Designing a minibinder against a DUF1203 protein

The target was a DUF1203 domain-containing protein from Pseudomonadota, possibly just one domain of it.

Target sequence: MTYRINGLAPDPFLKFYGLSDAALAESGVIRYEVETCPGFPDRIGMKDIAPGENALLLNYEHLPVSSPYRSCHAIFVQEGADRAYDRVGVVPEVMTRRAIALRGVDERGFIVDADIAQGNEIEPLIHRLFENSAVDYIHAHHAHNAKHGCFSGLIERV

The site was a stretch of strands and loops, with hydrophobic side chains, exposed backbone, histidines and arginines. The binder was a 63-residue helical miniprotein.

Starting sequence: MDEEFEEKFEKALKMVLEFLEVNGYDDVDSEEIREEIYKLQEENPDLSPGELVEFYFSMFPFQ

Nothing was measured at the bench: every structure and outcome came from computer prediction. Each round edited the binder and compared it with the incumbent, the best design so far.

Round one made Lys11Leu/Gly50Ser/Glu51Ala. Lys11 and Glu51 had formed salt bridges with target Glu35 and Arg98 respectively, while Gly50 grazed target Gly39, Phe40 and Phe76. The variant underperformed in silico. Ser50 hydrogen-bonded to the target's Gly39 backbone, but both bridges disappeared, probably outweighing that gain.

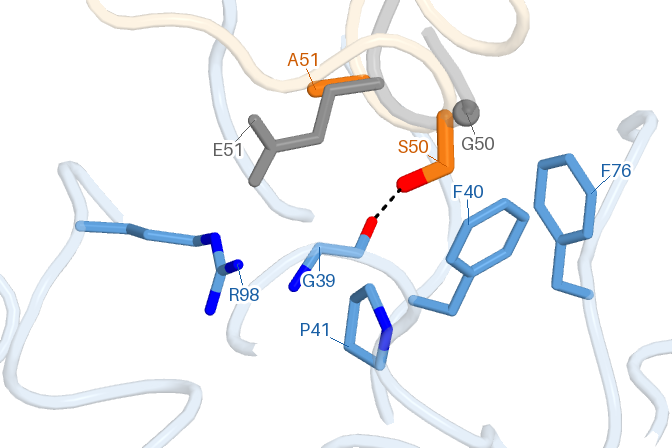
Gly50Ser and Glu51Ala near target Gly39, Phe40, Phe76 and Arg98, with old side chains gray, new ones orange and target residues blue. Only one of the repeated predictions is pictured each time, with dashes for its possible hydrogen bonds; the text follows the consensus of the predictions, so the two can differ.

Round two brought Val22Met/Ser48His/Met59Lys. Val22 had rested against target Ala25, Gly28 and Ile30, Ser48 had hydrogen-bonded to the target's Gly39 backbone, and Met59 had touched target His148. This was computed to be strongly unfavorable. Met22 also reached target Val29, His48 bonded to target Pro38 instead, and Lys59 stayed by His148. Extra bulk or the new charge may have fitted poorly.

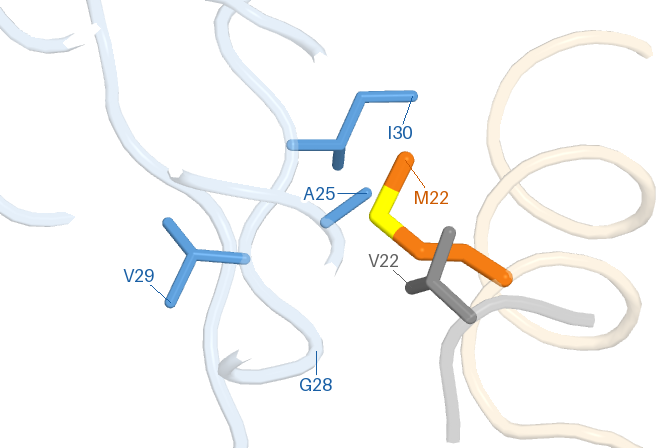
Val22Met beside target Ala25, Gly28, Val29 and Ile30.

Next came Phe19Ala/Gly50Ser/Glu51Ser, again changing Gly50 and the Arg98 partner Glu51. Phe19 had nestled among target Ile30, Leu57, Leu58, Asn59 and Ala74. The edits were expected to reduce affinity sharply. Ala19 hardly reached that patch, and the Arg98 bridge vanished, although Ser50 bonded to the backbone as before. Removing a ring from a hydrophobic surface was a likely cost.

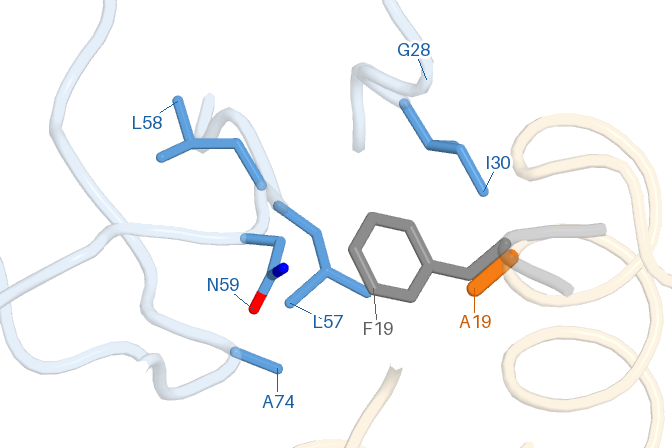
Phe19Ala with target Ile30, Leu57, Leu58, Asn59 and Ala74.

Round four tried Met15Leu/Glu18Tyr/Glu51Lys. Met15 had lain against target Ile30 and Tyr32, Glu18 against Ile30, and Glu51 had paired with Arg98. The design underperformed badly in silico. It could not be placed reliably on the target, so its contacts were unknown. Repulsion between Lys51 and Arg98 was one plausible cause.

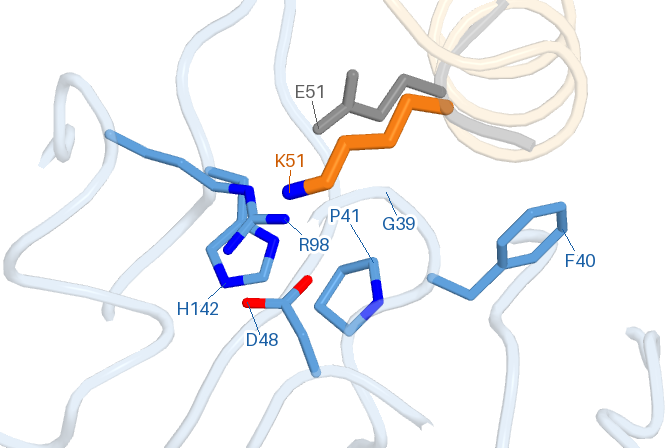
Glu51Lys, laid onto the earlier design's pose, near target Pro41, Asp48 and Arg98.

In round five, Met59Phe/Gln63Ser changed the contact with target His148 and a terminal residue with no regular partner. The pair was computed to be unfavorable. Phe59 still met His148 and Ser63 remained free, so their contacts explained little, though the ring may have been too bulky.

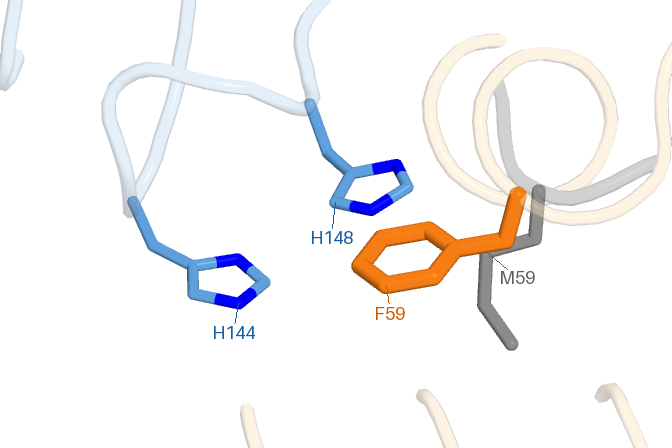
Met59Phe near target His144 and His148.

Round six made Phe55Leu/Phe62Leu. Phe55 had leaned on target His144 and Asn145, and Phe62 on target Asn59. This was expected to enhance affinity, and it became the incumbent. Both leucines kept those partners, while binder Glu51 and Glu54 gained contact with target His144, and Glu54 also with Cys150. Smaller hydrophobic side chains perhaps let the third helix settle better.

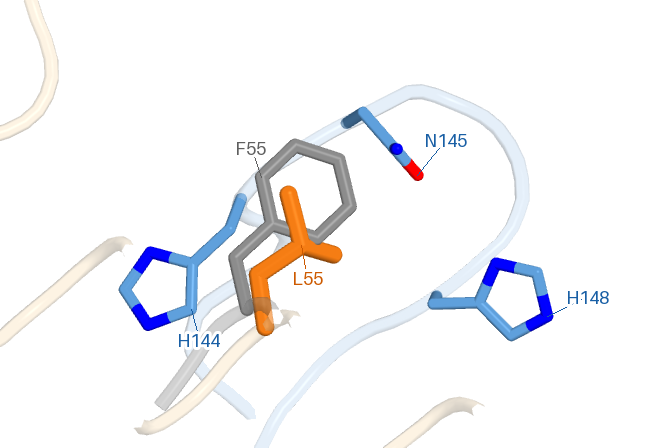
Phe55Leu beside target His144, Asn145 and His148.

Round seven introduced Gly50Pro/Met59Val. Gly50 still only skimmed target Gly39, Phe40 and Phe76, and Met59 touched target His148. The variant outperformed the incumbent in silico, and both edits were carried forward. Pro50 sat firmly against the residues glycine had skimmed, and Val59 kept His148, although binder Lys11 lost its salt bridge. Proline suits the start of a helix, and its nonpolar ring plausibly filled space beside the phenylalanines, but its contribution was not isolated.

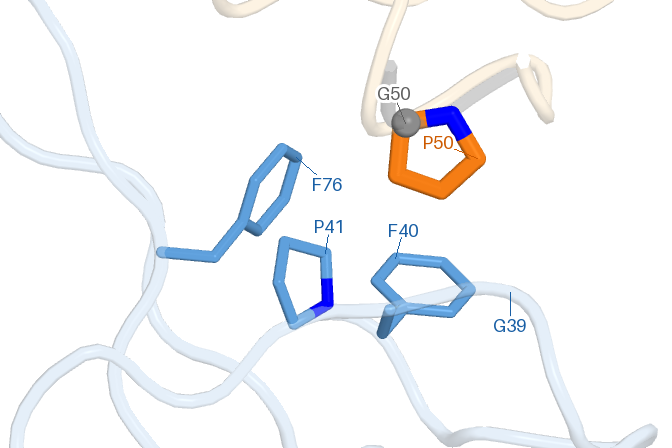
Gly50Pro against target Gly39, Phe40, Pro41 and Phe76.

Round eight tested Glu54Phe/Leu55Met. Glu54 had a salt bridge with target Arg43, lay against target Ile75 and Phe76, and hydrogen-bonded to the Phe76 backbone. Leu55 now touched target His144, His148 and Cys150. A large reduction in affinity was expected. Phe54 found neighbors but could make neither polar bond, and Met55 retained only His144. Either loss could have mattered.

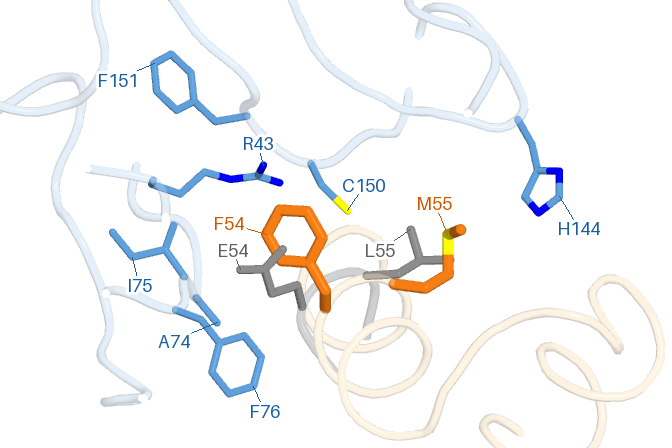
Glu54Phe and Leu55Met among target Arg43, Ile75, Phe76, His144 and Cys150.

Glu6Met/Lys11Arg, in round nine, changed residues with no lasting hold on the target. The result was computed to be about neutral, and the incumbent stayed. Neither replacement engaged the target, consistent with the lack of change.

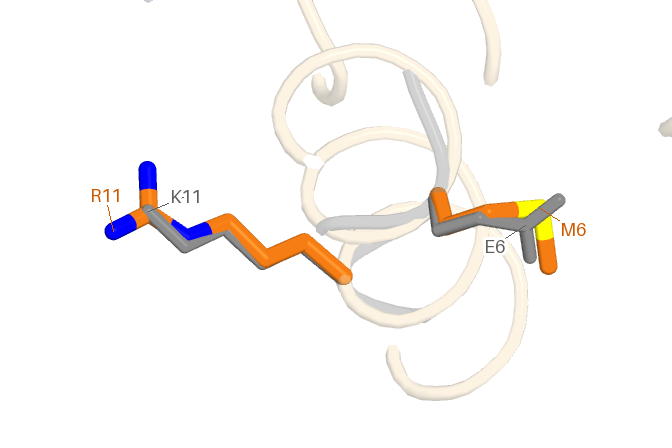
Lys11Arg and Glu6Met, with no target residue near enough to draw.

Round ten combined Met1Gly/Lys11Arg/Lys39Gln, all at binder positions without steady target partners. The set was computed to be favorable and became the incumbent. The new residues stayed clear of the target too, so contacts did not explain the gain. Lys11Arg had just appeared in a neutral pair, hinting that the other edits mattered more.

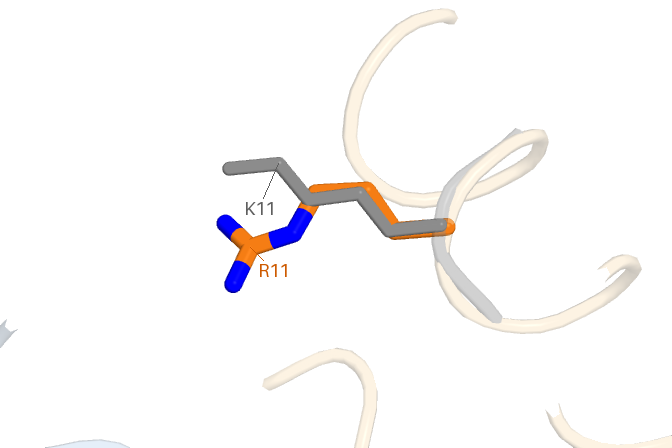
Lys11Arg, with no target residue close enough to show.

Round eleven made Pro50Asn/Leu55Met. Pro50 had fitted against target Gly39, Phe40 and Phe76, and Leu55 against target His144, His148 and Cys150. The variant underperformed by a wide margin in silico. Asn50 bonded to the Gly39 backbone, as serine had, and Met55 again kept only His144. A hydrogen bond at position 50 seemed insufficient to make up for the changed packing.

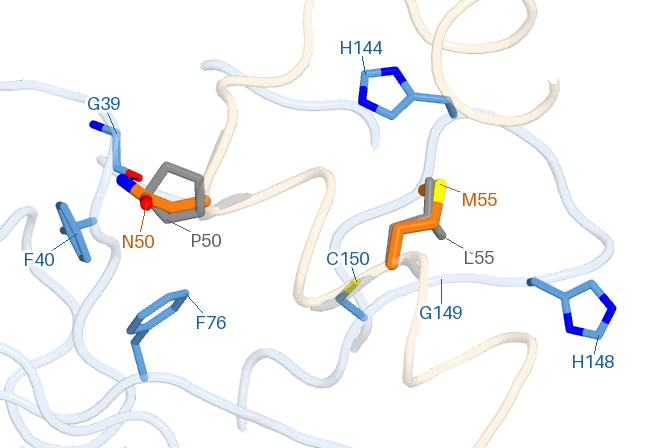
Pro50Asn and Leu55Met near target Gly39, Phe40, Phe76, His144, His148 and Cys150.

Round twelve paired Val22Ala/Val59Ile. Val22 had covered target Ala25, Gly28 and Ile30, and Val59 had met target His148. These edits were expected to reduce affinity. Ala22 no longer reached Ala25, and although Ile59 kept His148, binder Val53 lost target Leu57 and Phe76. Both positions may have been sensitive to size.

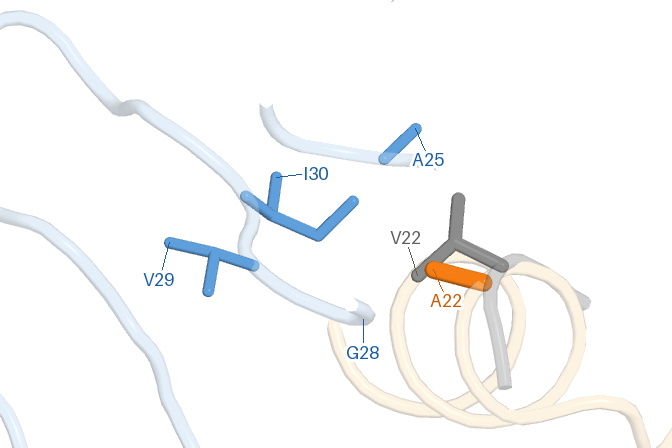
Val22Ala beside target Ala25, Gly28, Val29 and Ile30.

For round thirteen, the edits were Glu18Gln/Phe19Tyr/Glu54Gln. Glu18 had by now hydrogen-bonded to target Tyr32, Phe19 occupied its hydrophobic patch, and Glu54 held target Arg43 and the Phe76 backbone. The combination was computed to be highly unfavorable. Gln18 lost the Tyr32 bond, and Tyr19 bonded to the target's Gly28 backbone, keeping only Ile30 of its old patch. Gln54 made neither of glutamate's bonds despite its similar shape, suggesting that charge mattered.

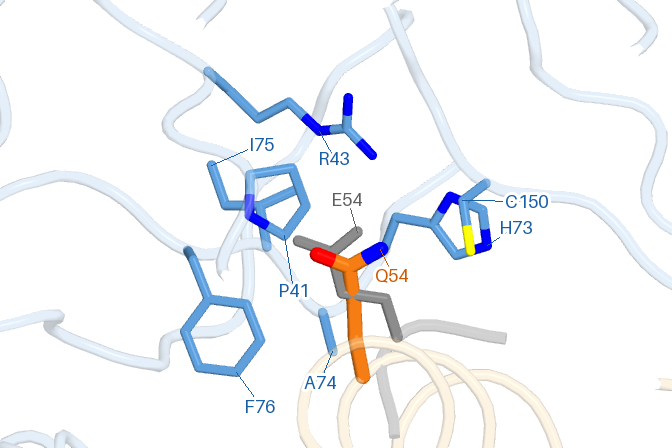
Glu54Gln among target Arg43, Ala74, Ile75, Phe76 and Cys150.

Round fourteen made Glu54Val/Leu55Trp/Ser58Leu. Glu54 had bridged to target Arg43, and Leu55 had touched target His144, His148 and Cys150. Ser58 had adjoined target His73 and hydrogen-bonded to the Gly149 backbone. Affinity was expected to fall steeply. Leu58 spread onto His148 and Cys150, but Trp55 kept only His144, and the polar bonds at 54 and 58 disappeared. Hydrophobic contact apparently could not replace them.

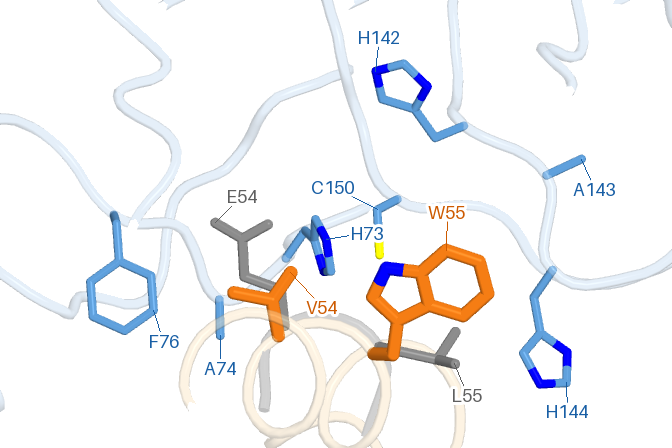
Glu54Val and Leu55Trp near target His73, Phe76, His144 and Cys150.

Round fifteen tried Phe19Tyr/Glu43Trp/Glu54Ser. Binder Glu43 had hydrogen-bonded to target Asn145, while Phe19 and Glu54 held their patch and salt bridge. This design greatly underperformed in silico. Tyr19 kept most of the patch this time and bonded to the target's Asn59 backbone, and Trp43 lay against target Asn145 and Ala146. Ser54 bonded to the target's Ala74 backbone but lost Arg43, a likely cost shared by every replacement of Glu54.

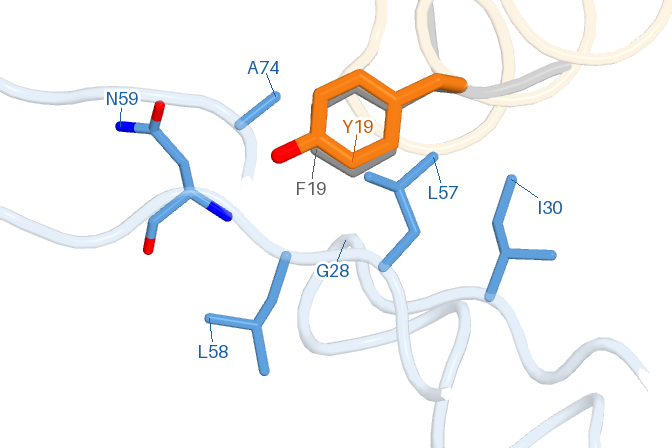
Phe19Tyr with target Ile30, Leu57, Leu58, Asn59 and Ala74.

In round sixteen, Ser48Lys/Leu55Val changed the serine bonded to target Gly39 and the leucine against target His144, His148 and Cys150. The pair was computed to be unfavorable. Val55 kept all of leucine's partners, while Lys48 lost the backbone bond. That loss, or valine's poorer fit to a helix, might explain the result.

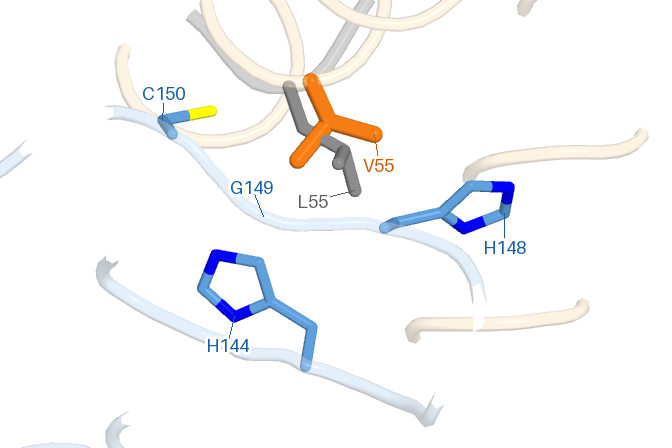
Leu55Val beside target His144, His148, Gly149 and Cys150.

Round seventeen made Glu18Asn/Leu47Val. Glu18 had bonded to target Tyr32, and Leu47 had rested on target His144. The edits were expected to reduce affinity substantially. Val47 kept His144, but the shorter Asn18 scarcely reached Tyr32, and binder Phe19 lost target Leu58, Asn59 and Ala74. The first helix may have shifted once its hydrogen bond was gone.

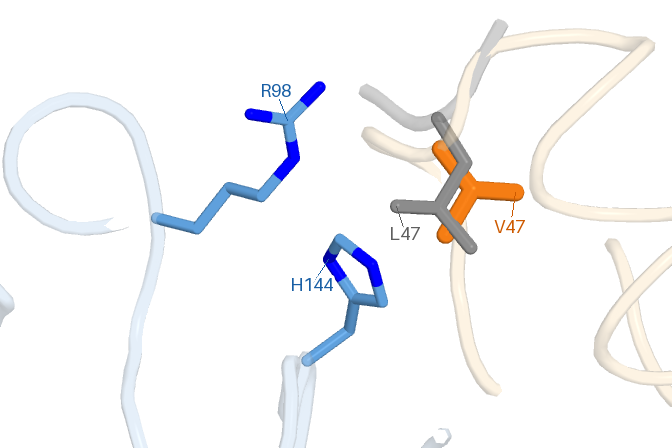
Leu47Val near target Arg98 and His144.

The best design overall was the incumbent from round ten, carrying Met1Gly/Lys11Arg/Lys39Gln/Gly50Pro/Phe55Leu/Met59Val/Phe62Leu. It far outperformed the start in silico, and its interface was predicted with confidence.

Final sequence: GDEEFEEKFERALKMVLEFLEVNGYDDVDSEEIREEIYQLQEENPDLSPPELVELYFSVFPLQ

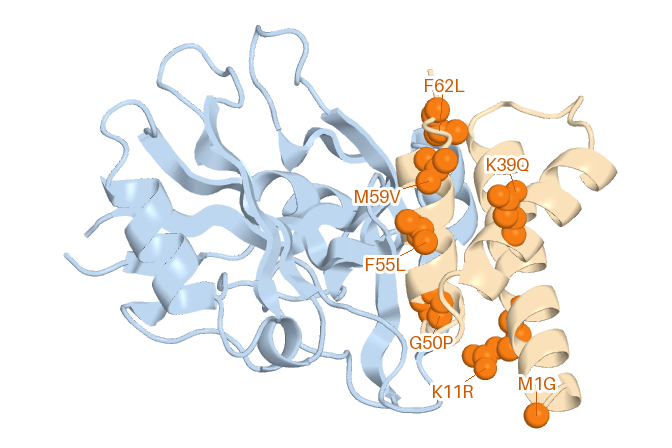
The final complex, with the target pale blue, the binder pale orange and side chains that differ from the start as orange spheres.

So what did this target want? Because edits always came in groups, each preference is an inference. On the binder's first helix, the predictions favored phenylalanine at 19 against target Ile30, Leu57 and Ala74, valine at 22 by target Ala25, and glutamate at 18 reaching target Tyr32. On the third helix, they favored compact nonpolar side chains: proline at 50 against target Phe40 and Phe76, leucine at 55 among target His144, His148 and Cys150, and valine at 59 beside His148. Leucine also served at 62, by target Asn59.

Around that packing, the predictions favored glutamates at 51 and 54 for target Arg98 and Arg43, and serines at 48 and 58 for the target's backbone at Gly39 and Gly149. They argued against removing either acid, shrinking Phe19 or adding a hydroxyl to it, placing a polar residue at 50, or putting bulkier side chains at 55 and 59.